The target is a DUF6362 domain-containing protein from Pseudomonadota.

Target sequence: MTAEDLISRLEAAGATLLALPSHGYSTQLRTMKFDVVHTALEAYGWQSTMVRPAMPSAADISRMDEVFGWLTIIPETKYVLRRILGARALVHPITGRHLFPWRRIATMLGADHKSIQRWHTQGIELVLQGINERR

Starting antibody Fv, numbered sequentially along each chain: VH: EVQLVESGGGLVQPGRSLRLSCTTSGFTFSKYGISWFRQAPGKGLEWVGFIRRKALKSTAEYAAFVKGRFTISRDDSRSIAYLQMTSLKPEDTAVYYCSRDSYTDPDDDYWGQGTLVTVSS VL: DILMTQTPLSLSVTPGQPASISCKSSQSLDIPGGPTYLYWYLQKPGQSPQLLIYEVSKRASGVPERFSGSGSGTDFTLKIRRVEAEDVGVYYCMQDTLIPPTFGQGTKVEIK

Co-folded model of the target and the binder:
């Protein structure tokens, strides 16, 4: 699996999450205490477009749960990386817009947006290494 | 360096088909959607449609004037997007542009140079 | 579809003088809690369109400070504080709040 493949699967998982009714949060995402998700759902809701997203399939939901579960590969001592990966995964299922552009994450974390991009890369690398080791 | 290059334009007769290609380089193609726009000679810009990125299942949307005549597709392994046009009409005469969507990185903008399609008998 | 109406359609400006272009949408582009997806493009003669302003007032990368955007709801404005020779071309507003994205008719800016 390449970094590009992992990023694509994280975004698909985020789009799946945002297409679900408000009670469809991933268990893995909830156990990470992911405040960014609650804020995003409150800010954007389903009214951000005139077209409602299609209901995700059971397969989509299973893939979402697996992919968000991989974020636990990142150790608790590097929890900020989990937050960055999770926030960037949240994309609107219709438009594809990131709910959290790099600069918005930078403001939320009090860091430069280039640093957020580098830390995102580091988090992706950690998850890739962990996926290979779990086999 | 980000580049998009359209190709495949030319003179075609009404009712015929033509496939345009959008060849890209300098960025991770699978992370971006691709939009198609057109501009008739001496006229304004018009959206034709787009294809979503891989994460959103590469689904496409089209302008109403397309009416099933055009199909947008992508080949992520080759970093190319396509606009397949069928049942071409004289009013489809335009310069066709492809563009990397601004949805992923809104402060960046990248368009191809355009390719001219002329539909005339 | 959202109709975008630009005024004026043509503008002749002395170098160093200000220019202002209006764009009106047929319905509000406001999104509660979200950005307003209103864009300004410049198409210089013989070139592809280039993004000047995104989300009403944000300058794209490399766009000079003399360009500014403002507005809300249905009424939007692009201003050029001091027009330079390189600013010649056709300016378009575009909304991407609803599919399909739609453009204004364009405003041709010339140097007198």
């Amino acid at each position: 699996m390449t970094a590009e493949d992992l990023i694509s699967r994280l975004e698909a998982a985020g789009a799946t999450l945002l297409a679900l009714p408000s009670h469809g949060y991933s268990t893995q995402l909830r156990t990470m205490k992911f405040d960014v998700v609650h804020t995003a759902l409150e800010a954007y809701g389903w009214q951000s477009t005139m077209v409602r997203p299609a209901m995700p399939s059971a397969a989509d939901i299973s893939r979402m749960d697996e992919v968000f579960g991989w974020l636990t590969i990142i150790p608790e001592t590097k929890y900020v990386l989990r937050r960055i990966l999770g926030a960037r995964a949240l994309v609107h299922p219709i438009t594809g817009r990131h709910l959290f552009p790099w600069r918005r994450i930078a403001t939320m974390l009090g860091a430069d947006h280039k640093s957020i991009q580098r830390w995102h890369t580091q988090g992706i690398e950690l998850v890739l290494q962990g996926i290979n080791e779990r086999r | 360096e980000v580049q998009l290059v359209e190709s495949g334009g030319g003179l075609v007769q009404p009712g015929r088909s033509l496939r345009l290609s959008c060849t890209t380089s300098g960025f991770t193609f699978s992370k971006y959607g691709i939009s198609w726009f057109r501009q008739a000679p001496g006229k304004g810009l018009e959206w034709v449609g787009f294809i979503r990125r891989k994460a959103l299942k590469s689904t496409a949307e089209y302008a109403a004037f397309v009416k099933g005549r055009f199909t947008i597709s992508r080949d992520d392994s080759r970093s190319i997007a396509y606009l397949q046009m069928t049942s071409l009409k004289p009013e489809d005469t335009a310069v066709y542009y492809c563009s990397r969507d601004s949805y992923t990185d809104p402060d960046d903008d990248y368009w191809g140079q355009g390719t001219l399609v002329t539909v005339s008998s | 579809d959202i109709l975008m109406t630009q005024t004026p359609l043509s503008l002749s400006v002395t170098p160093g003088q200000p220019a202002s272009i209006s764009c009106k949408s047929s319905q509000s582009l406001d999104i509660p809690g979200g950005p307003t997806y209103l864009y300004w493009y410049l198409q210089k003669p013989g070139q592809s369109p280039q993004l000047l302003i995104y989300e009403v007032s944000k300058r794209a990368s490399g766009v000079p400070e003399r360009f500014s955007g403002s507005g809300s709801g249905t009424d939007f404005t692009l201003k050029i504080r001091r027009v330079e020779a390189e600013d010649v071309g056709v300016y378009y507003c575009m909304q991407d709040t609803l599919i399909p994205p739609t453009f204004g008719q364009g405003t041709k800016v010339e140097i007198k």

All structures and effects on binding described here are computed, and none has been tested experimentally.

Light-chain D96, in CDR-L3, holds target R97 through a salt bridge and a backbone hydrogen bond. What happens when D96->E lengthens this acidic side chain?

Prediction: Computed binding is essentially unchanged. Glutamate makes the same interactions, so the site appears to accommodate either length. The starting sequence remains the working design.

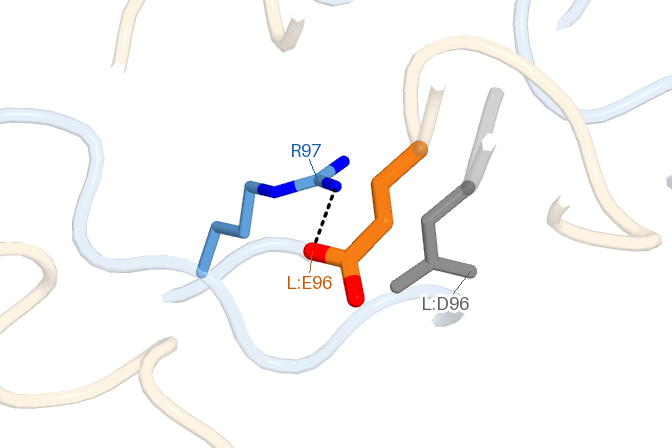
Light-chain D96->E beside target R97, with the old side chain in gray, the new one in orange and the target in blue. Each close-up shows one of several predicted models, with close polar atoms joined by dashes; some don't hold up in repeat predictions, and the text doesn't count them.

Light-chain I31, in CDR-L1, has no lasting contact with the target. Does trimming it by one carbon with I31->V matter?

Prediction: Computed binding goes up, and V31 enters the working design. Valine makes no consistent contact either, so the contacts do not explain the gain. An indirect effect on the loop's shape is possible.

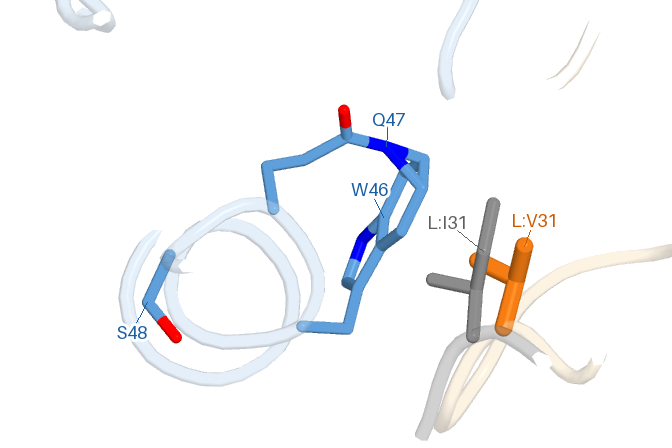
Light-chain I31->V, shown with target W46, Q47 and S48.

Heavy-chain Y103, in CDR-H3, lies against target T95 and R97. How does Y103->R fare, trading an aromatic ring for a positive charge?

Prediction: The change is computed to be favorable and is carried forward. Arginine preserves the packing and adds a hydrogen bond to the backbone of T95. Its long, flexible side chain may fit this loop well enough to offset the like charge of nearby R97.

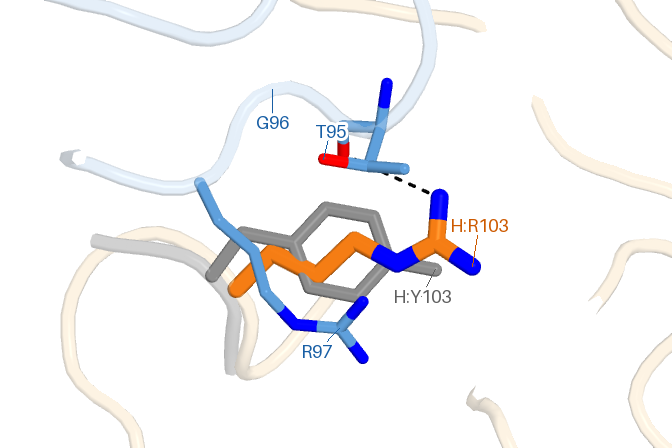
Heavy-chain Y103->R beside target T95, G96 and R97.

Light-chain G33, in CDR-L1, uses its backbone to hydrogen-bond with target Y44. What does adding a polar side chain through G33->N do?

Prediction: Predicted binding stays about the same, and G33 is retained. Asparagine rests against Y44 and hydrogen-bonds to its backbone. Exchanging one hydrogen bond for another seems to bring little net benefit, even with the added packing.

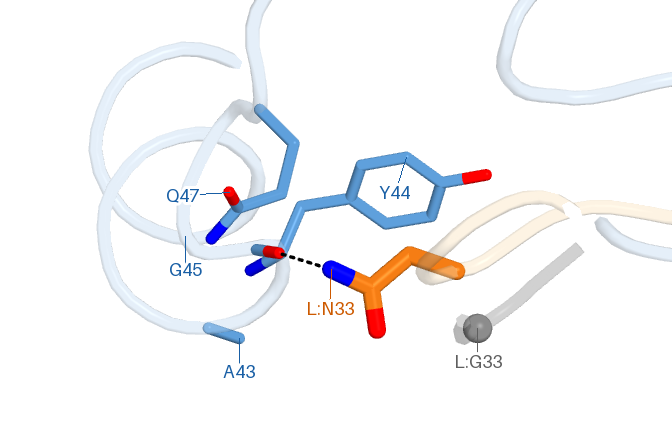
Light-chain G33->N, shown with target A43, Y44, G45 and Q47.

Next door, light-chain P32 makes no regular contact with the target. What follows when P32->Y puts a large aromatic group in this loop?

Prediction: Computed binding goes down sharply, so the proline stays. Tyrosine reaches target T95, but the antibody shifts on the target. In the heavy chain, R103 and T104 gain contacts with target H98, and D105 pairs with target R88, while K57 loses its salt bridge to target D60. Proline may support a loop shape that suits the earlier pose, or tyrosine may be too bulky for it.

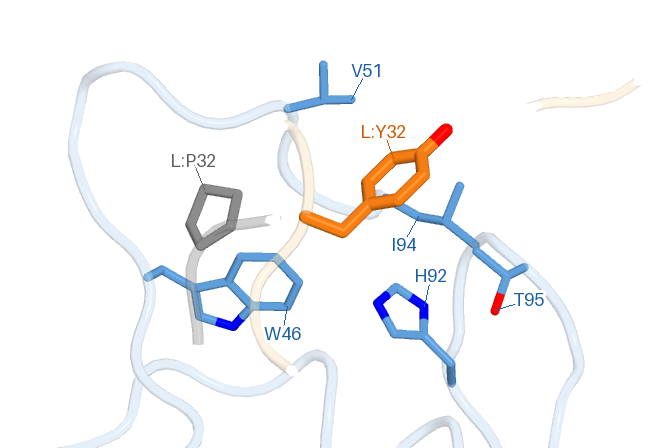
Light-chain P32->Y, with the old binder laid onto the new pose and target W46, V51, H92, I94 and T95 drawn.

Heavy-chain K31, in CDR-H1, does not engage the target consistently. What is the effect of making it hydrophobic with K31->L?

Prediction: Predicted binding is improved, and L31 joins the working design. Leucine settles against E4, I7 and S8 on the target's first helix, probably covering nonpolar surface that suits a charged lysine less well. Elsewhere, heavy-chain A55 gains packing with target A12 and heavy-chain D105 forms a salt bridge with target R88, while light-chain Y39 loses its hydrogen bond to target R97. These adjustments may also affect the result.

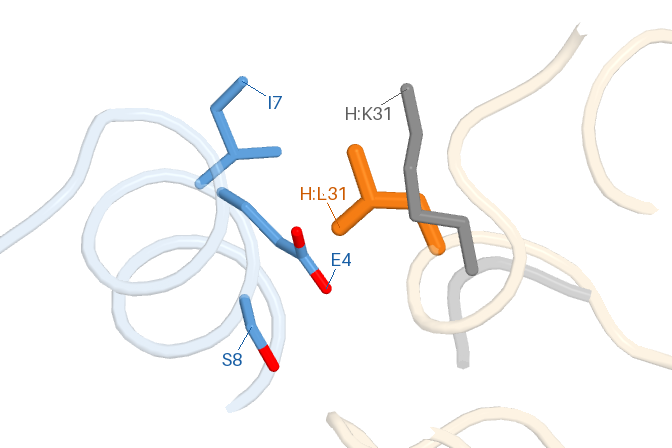
Heavy-chain K31->L beside target E4, I7 and S8.

Heavy-chain D107, in CDR-H3, forms a salt bridge with the target's R103. How does the design respond to D107->T, which substitutes a small neutral residue?

Prediction: There is little difference in computed binding, and D107 is kept. Threonine only grazes the target arginine, which suggests that the salt bridge contributes little overall.

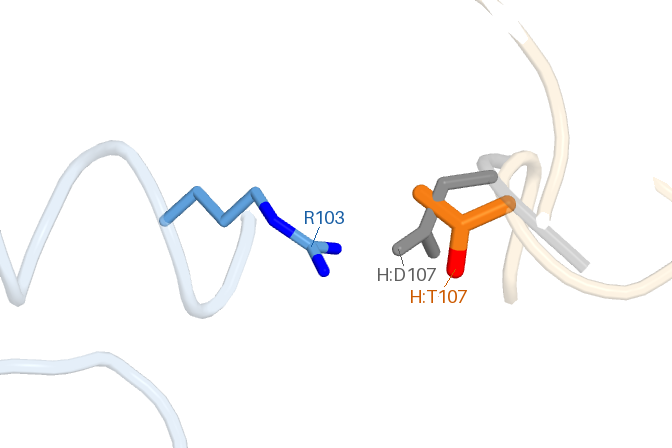
Heavy-chain D107->T beside target R103.

Another salt bridge links heavy-chain K57, in CDR-H2, to target D60. What happens with the shorter, uncharged side chain of K57->N?

Prediction: Predicted binding holds roughly level, although asparagine has no stable contact with the target. Charged groups give up favorable interactions with water when they pair, which may leave this bridge with little net value. The working design keeps K57.

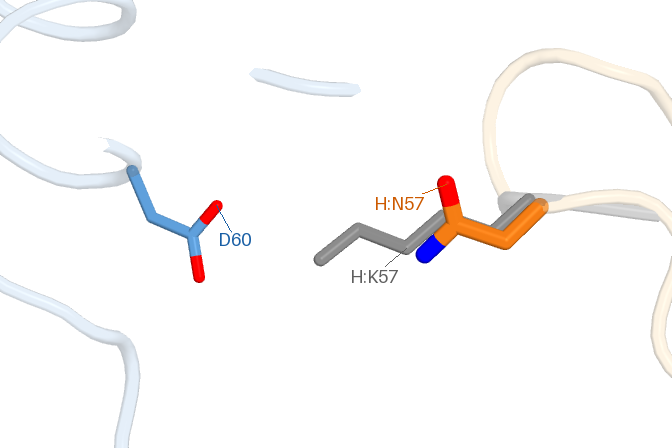
Heavy-chain K57->N, shown with target D60.

Back at heavy-chain D107, the partner of target R103, does D107->Q behave differently by offering a longer neutral side chain?

Prediction: Computed binding is again about the same, and the aspartate remains. Glutamine, like threonine, hardly reaches the target arginine. Together these designs suggest that the position does not need a negative charge.

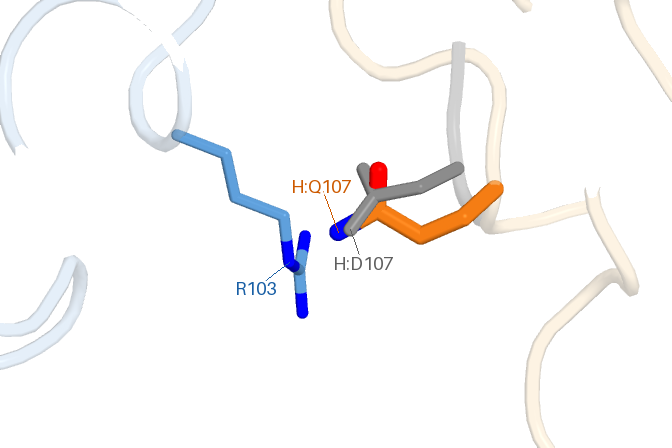
Heavy-chain D107->Q beside target R103.

Heavy-chain L31 now sits against target E4, I7 and S8. What does L31->P, with its compact ring and constrained backbone, do here?

Prediction: The change is computed to be unfavorable, so L31 stays. Proline touches only I7. Heavy-chain F29 and S30 gain backbone hydrogen bonds to target E4, and S30 also packs against it, but heavy-chain L56 loses contact with target V91. Since leucine outperforms both lysine and proline, the site probably favors a nonpolar side chain with enough reach to cover the helix. Proline may also reshape the loop.

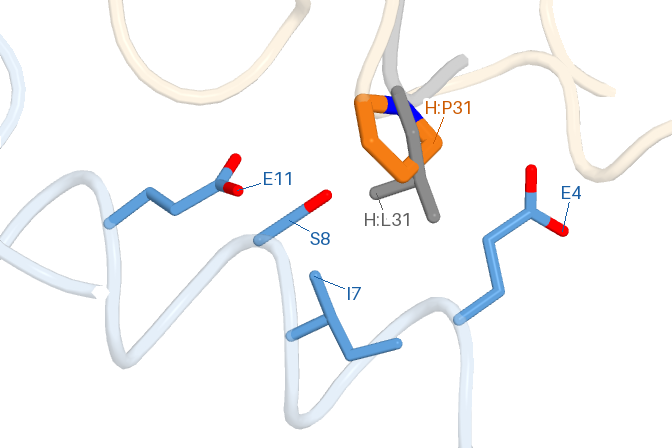
Heavy-chain L31->P, shown with target E4, I7, S8 and E11.

Light-chain D96 still has its salt bridge and backbone hydrogen bond to target R97. What results when D96->Q takes away the charge?

Prediction: Predicted binding is largely unaffected, and D96 is retained. The salt bridge disappears while the backbone hydrogen bond persists. Aspartate, glutamate and glutamine all share that bond, so backbone placement may matter more here than charge.

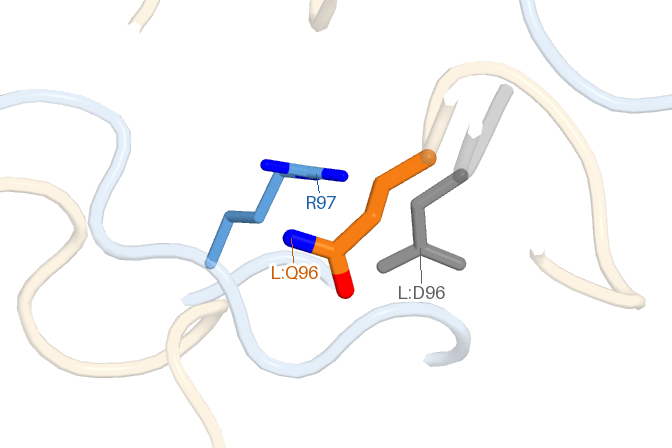
Light-chain D96->Q beside target R97.

Heavy-chain S30, in CDR-H1, hydrogen-bonds to target E4. How does S30->L, a hydrophobic replacement, compare?

Prediction: Computed binding shows no clear movement, so the serine stays. Leucine gives up the hydrogen bond and lies against E4 and S8, perhaps an even trade. Unlike its neighbor at position 31, it does not pack against hydrophobic I7.

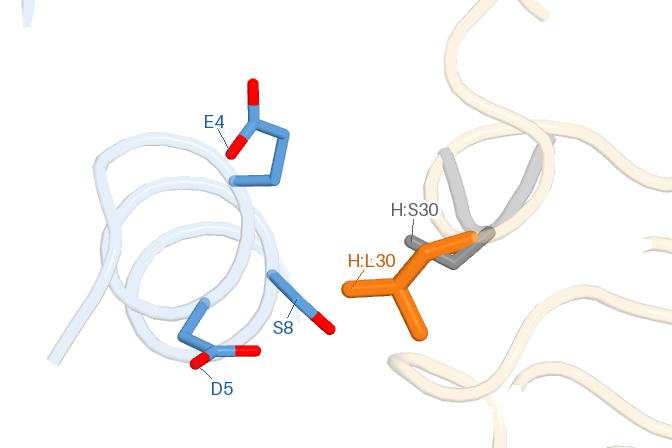
Heavy-chain S30->L, shown with target E4, D5 and S8.

Light-chain Y39, in CDR-L1, only brushes target R97 in the working design. What comes of removing its hydroxyl with Y39->F?

Prediction: Predicted binding is effectively unchanged, and Y39 is kept. Phenylalanine makes no persistent target contact, while heavy-chain T104 picks up packing with target H98. With its hydrogen bond to R97 already gone, the hydroxyl probably has little left to contribute.

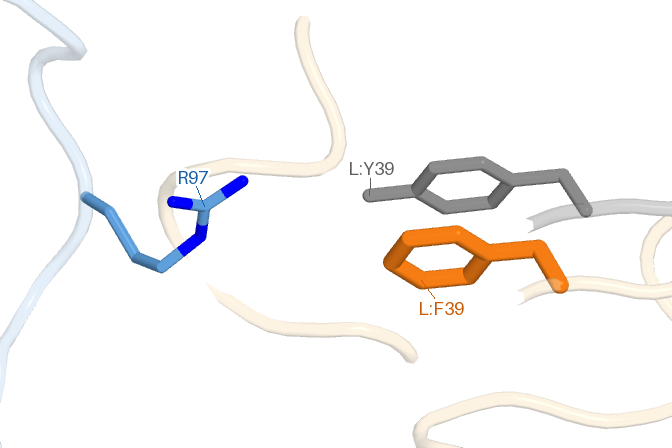
Light-chain Y39->F, shown with target R97.

Heavy-chain A55, in CDR-H2, fits against target S8, E11 and A12, and its backbone hydrogen-bonds to S8. What happens when A55->V introduces a larger, branched side chain?

Prediction: Predicted binding is reduced, and A55 stays. Valine still touches E11 and A12 but loses both the packing and the hydrogen bond with S8. In the heavy chain, L31 also loses S8, L56 exchanges target V91 for G96, and K57 separates from target D60. The extra bulk likely prevents a close approach to the helix and disturbs the surrounding fit.

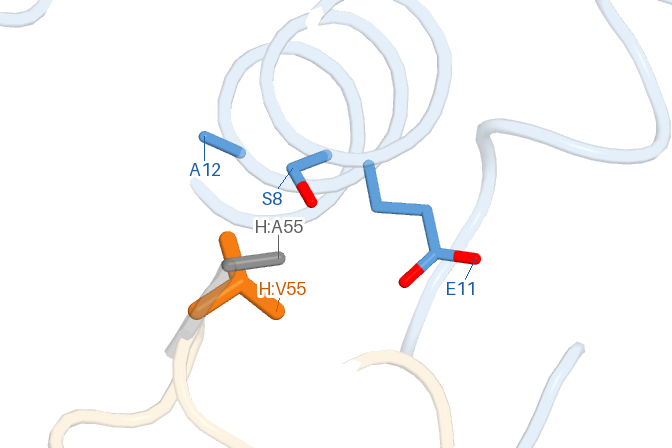
Heavy-chain A55->V beside target S8, E11 and A12.

The best design overall combines light-chain I31->V with heavy-chain Y103->R and K31->L. Its predicted binding is greatly improved over the start, and its interface is modeled with confidence.

Final sequence: VH: EVQLVESGGGLVQPGRSLRLSCTTSGFTFSLYGISWFRQAPGKGLEWVGFIRRKALKSTAEYAAFVKGRFTISRDDSRSIAYLQMTSLKPEDTAVYYCSRDSRTDPDDDYWGQGTLVTVSS VL: DILMTQTPLSLSVTPGQPASISCKSSQSLDVPGGPTYLYWYLQKPGQSPQLLIYEVSKRASGVPERFSGSGSGTDFTLKIRRVEAEDVGVYYCMQDTLIPPTFGQGTKVEIK

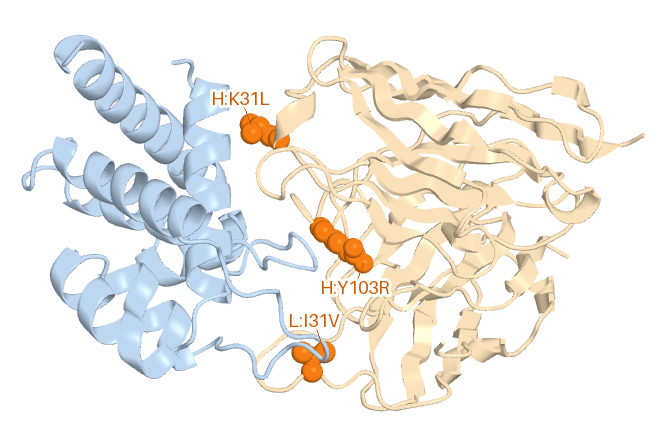
The whole final complex, with the target in pale blue, the binder in pale orange and side chains that differ from the start as orange spheres.

The predictions favor a close fit along the target's first helix, with leucine at heavy-chain 31 covering E4, I7 and S8, and a small alanine at heavy-chain 55 against S8, E11 and A12. On the target's V91 to R97 loop, they favor arginine over tyrosine at heavy-chain 103. Its packing on T95 and R97 persists in the final model, although its hydrogen bond to T95 does not.

The same loop receives backbone hydrogen bonds from heavy-chain R52 and R53, packing from heavy-chain L56 and light-chain Y37, and a backbone contact from light-chain 96. Heavy-chain R53 also pairs with target E11. Of these positions, only light-chain 96 is varied, so the needs of the others remain untested.

The charges at heavy-chain 57, heavy-chain 107 and light-chain 96 each appear dispensable when changed singly, while shape seems to matter more. The predictions favor valine at light-chain 31 and proline at light-chain 32, though neither steadily touches the target, and they argue against tyrosine at light-chain 32, proline at heavy-chain 31 and the added bulk of valine at heavy-chain 55.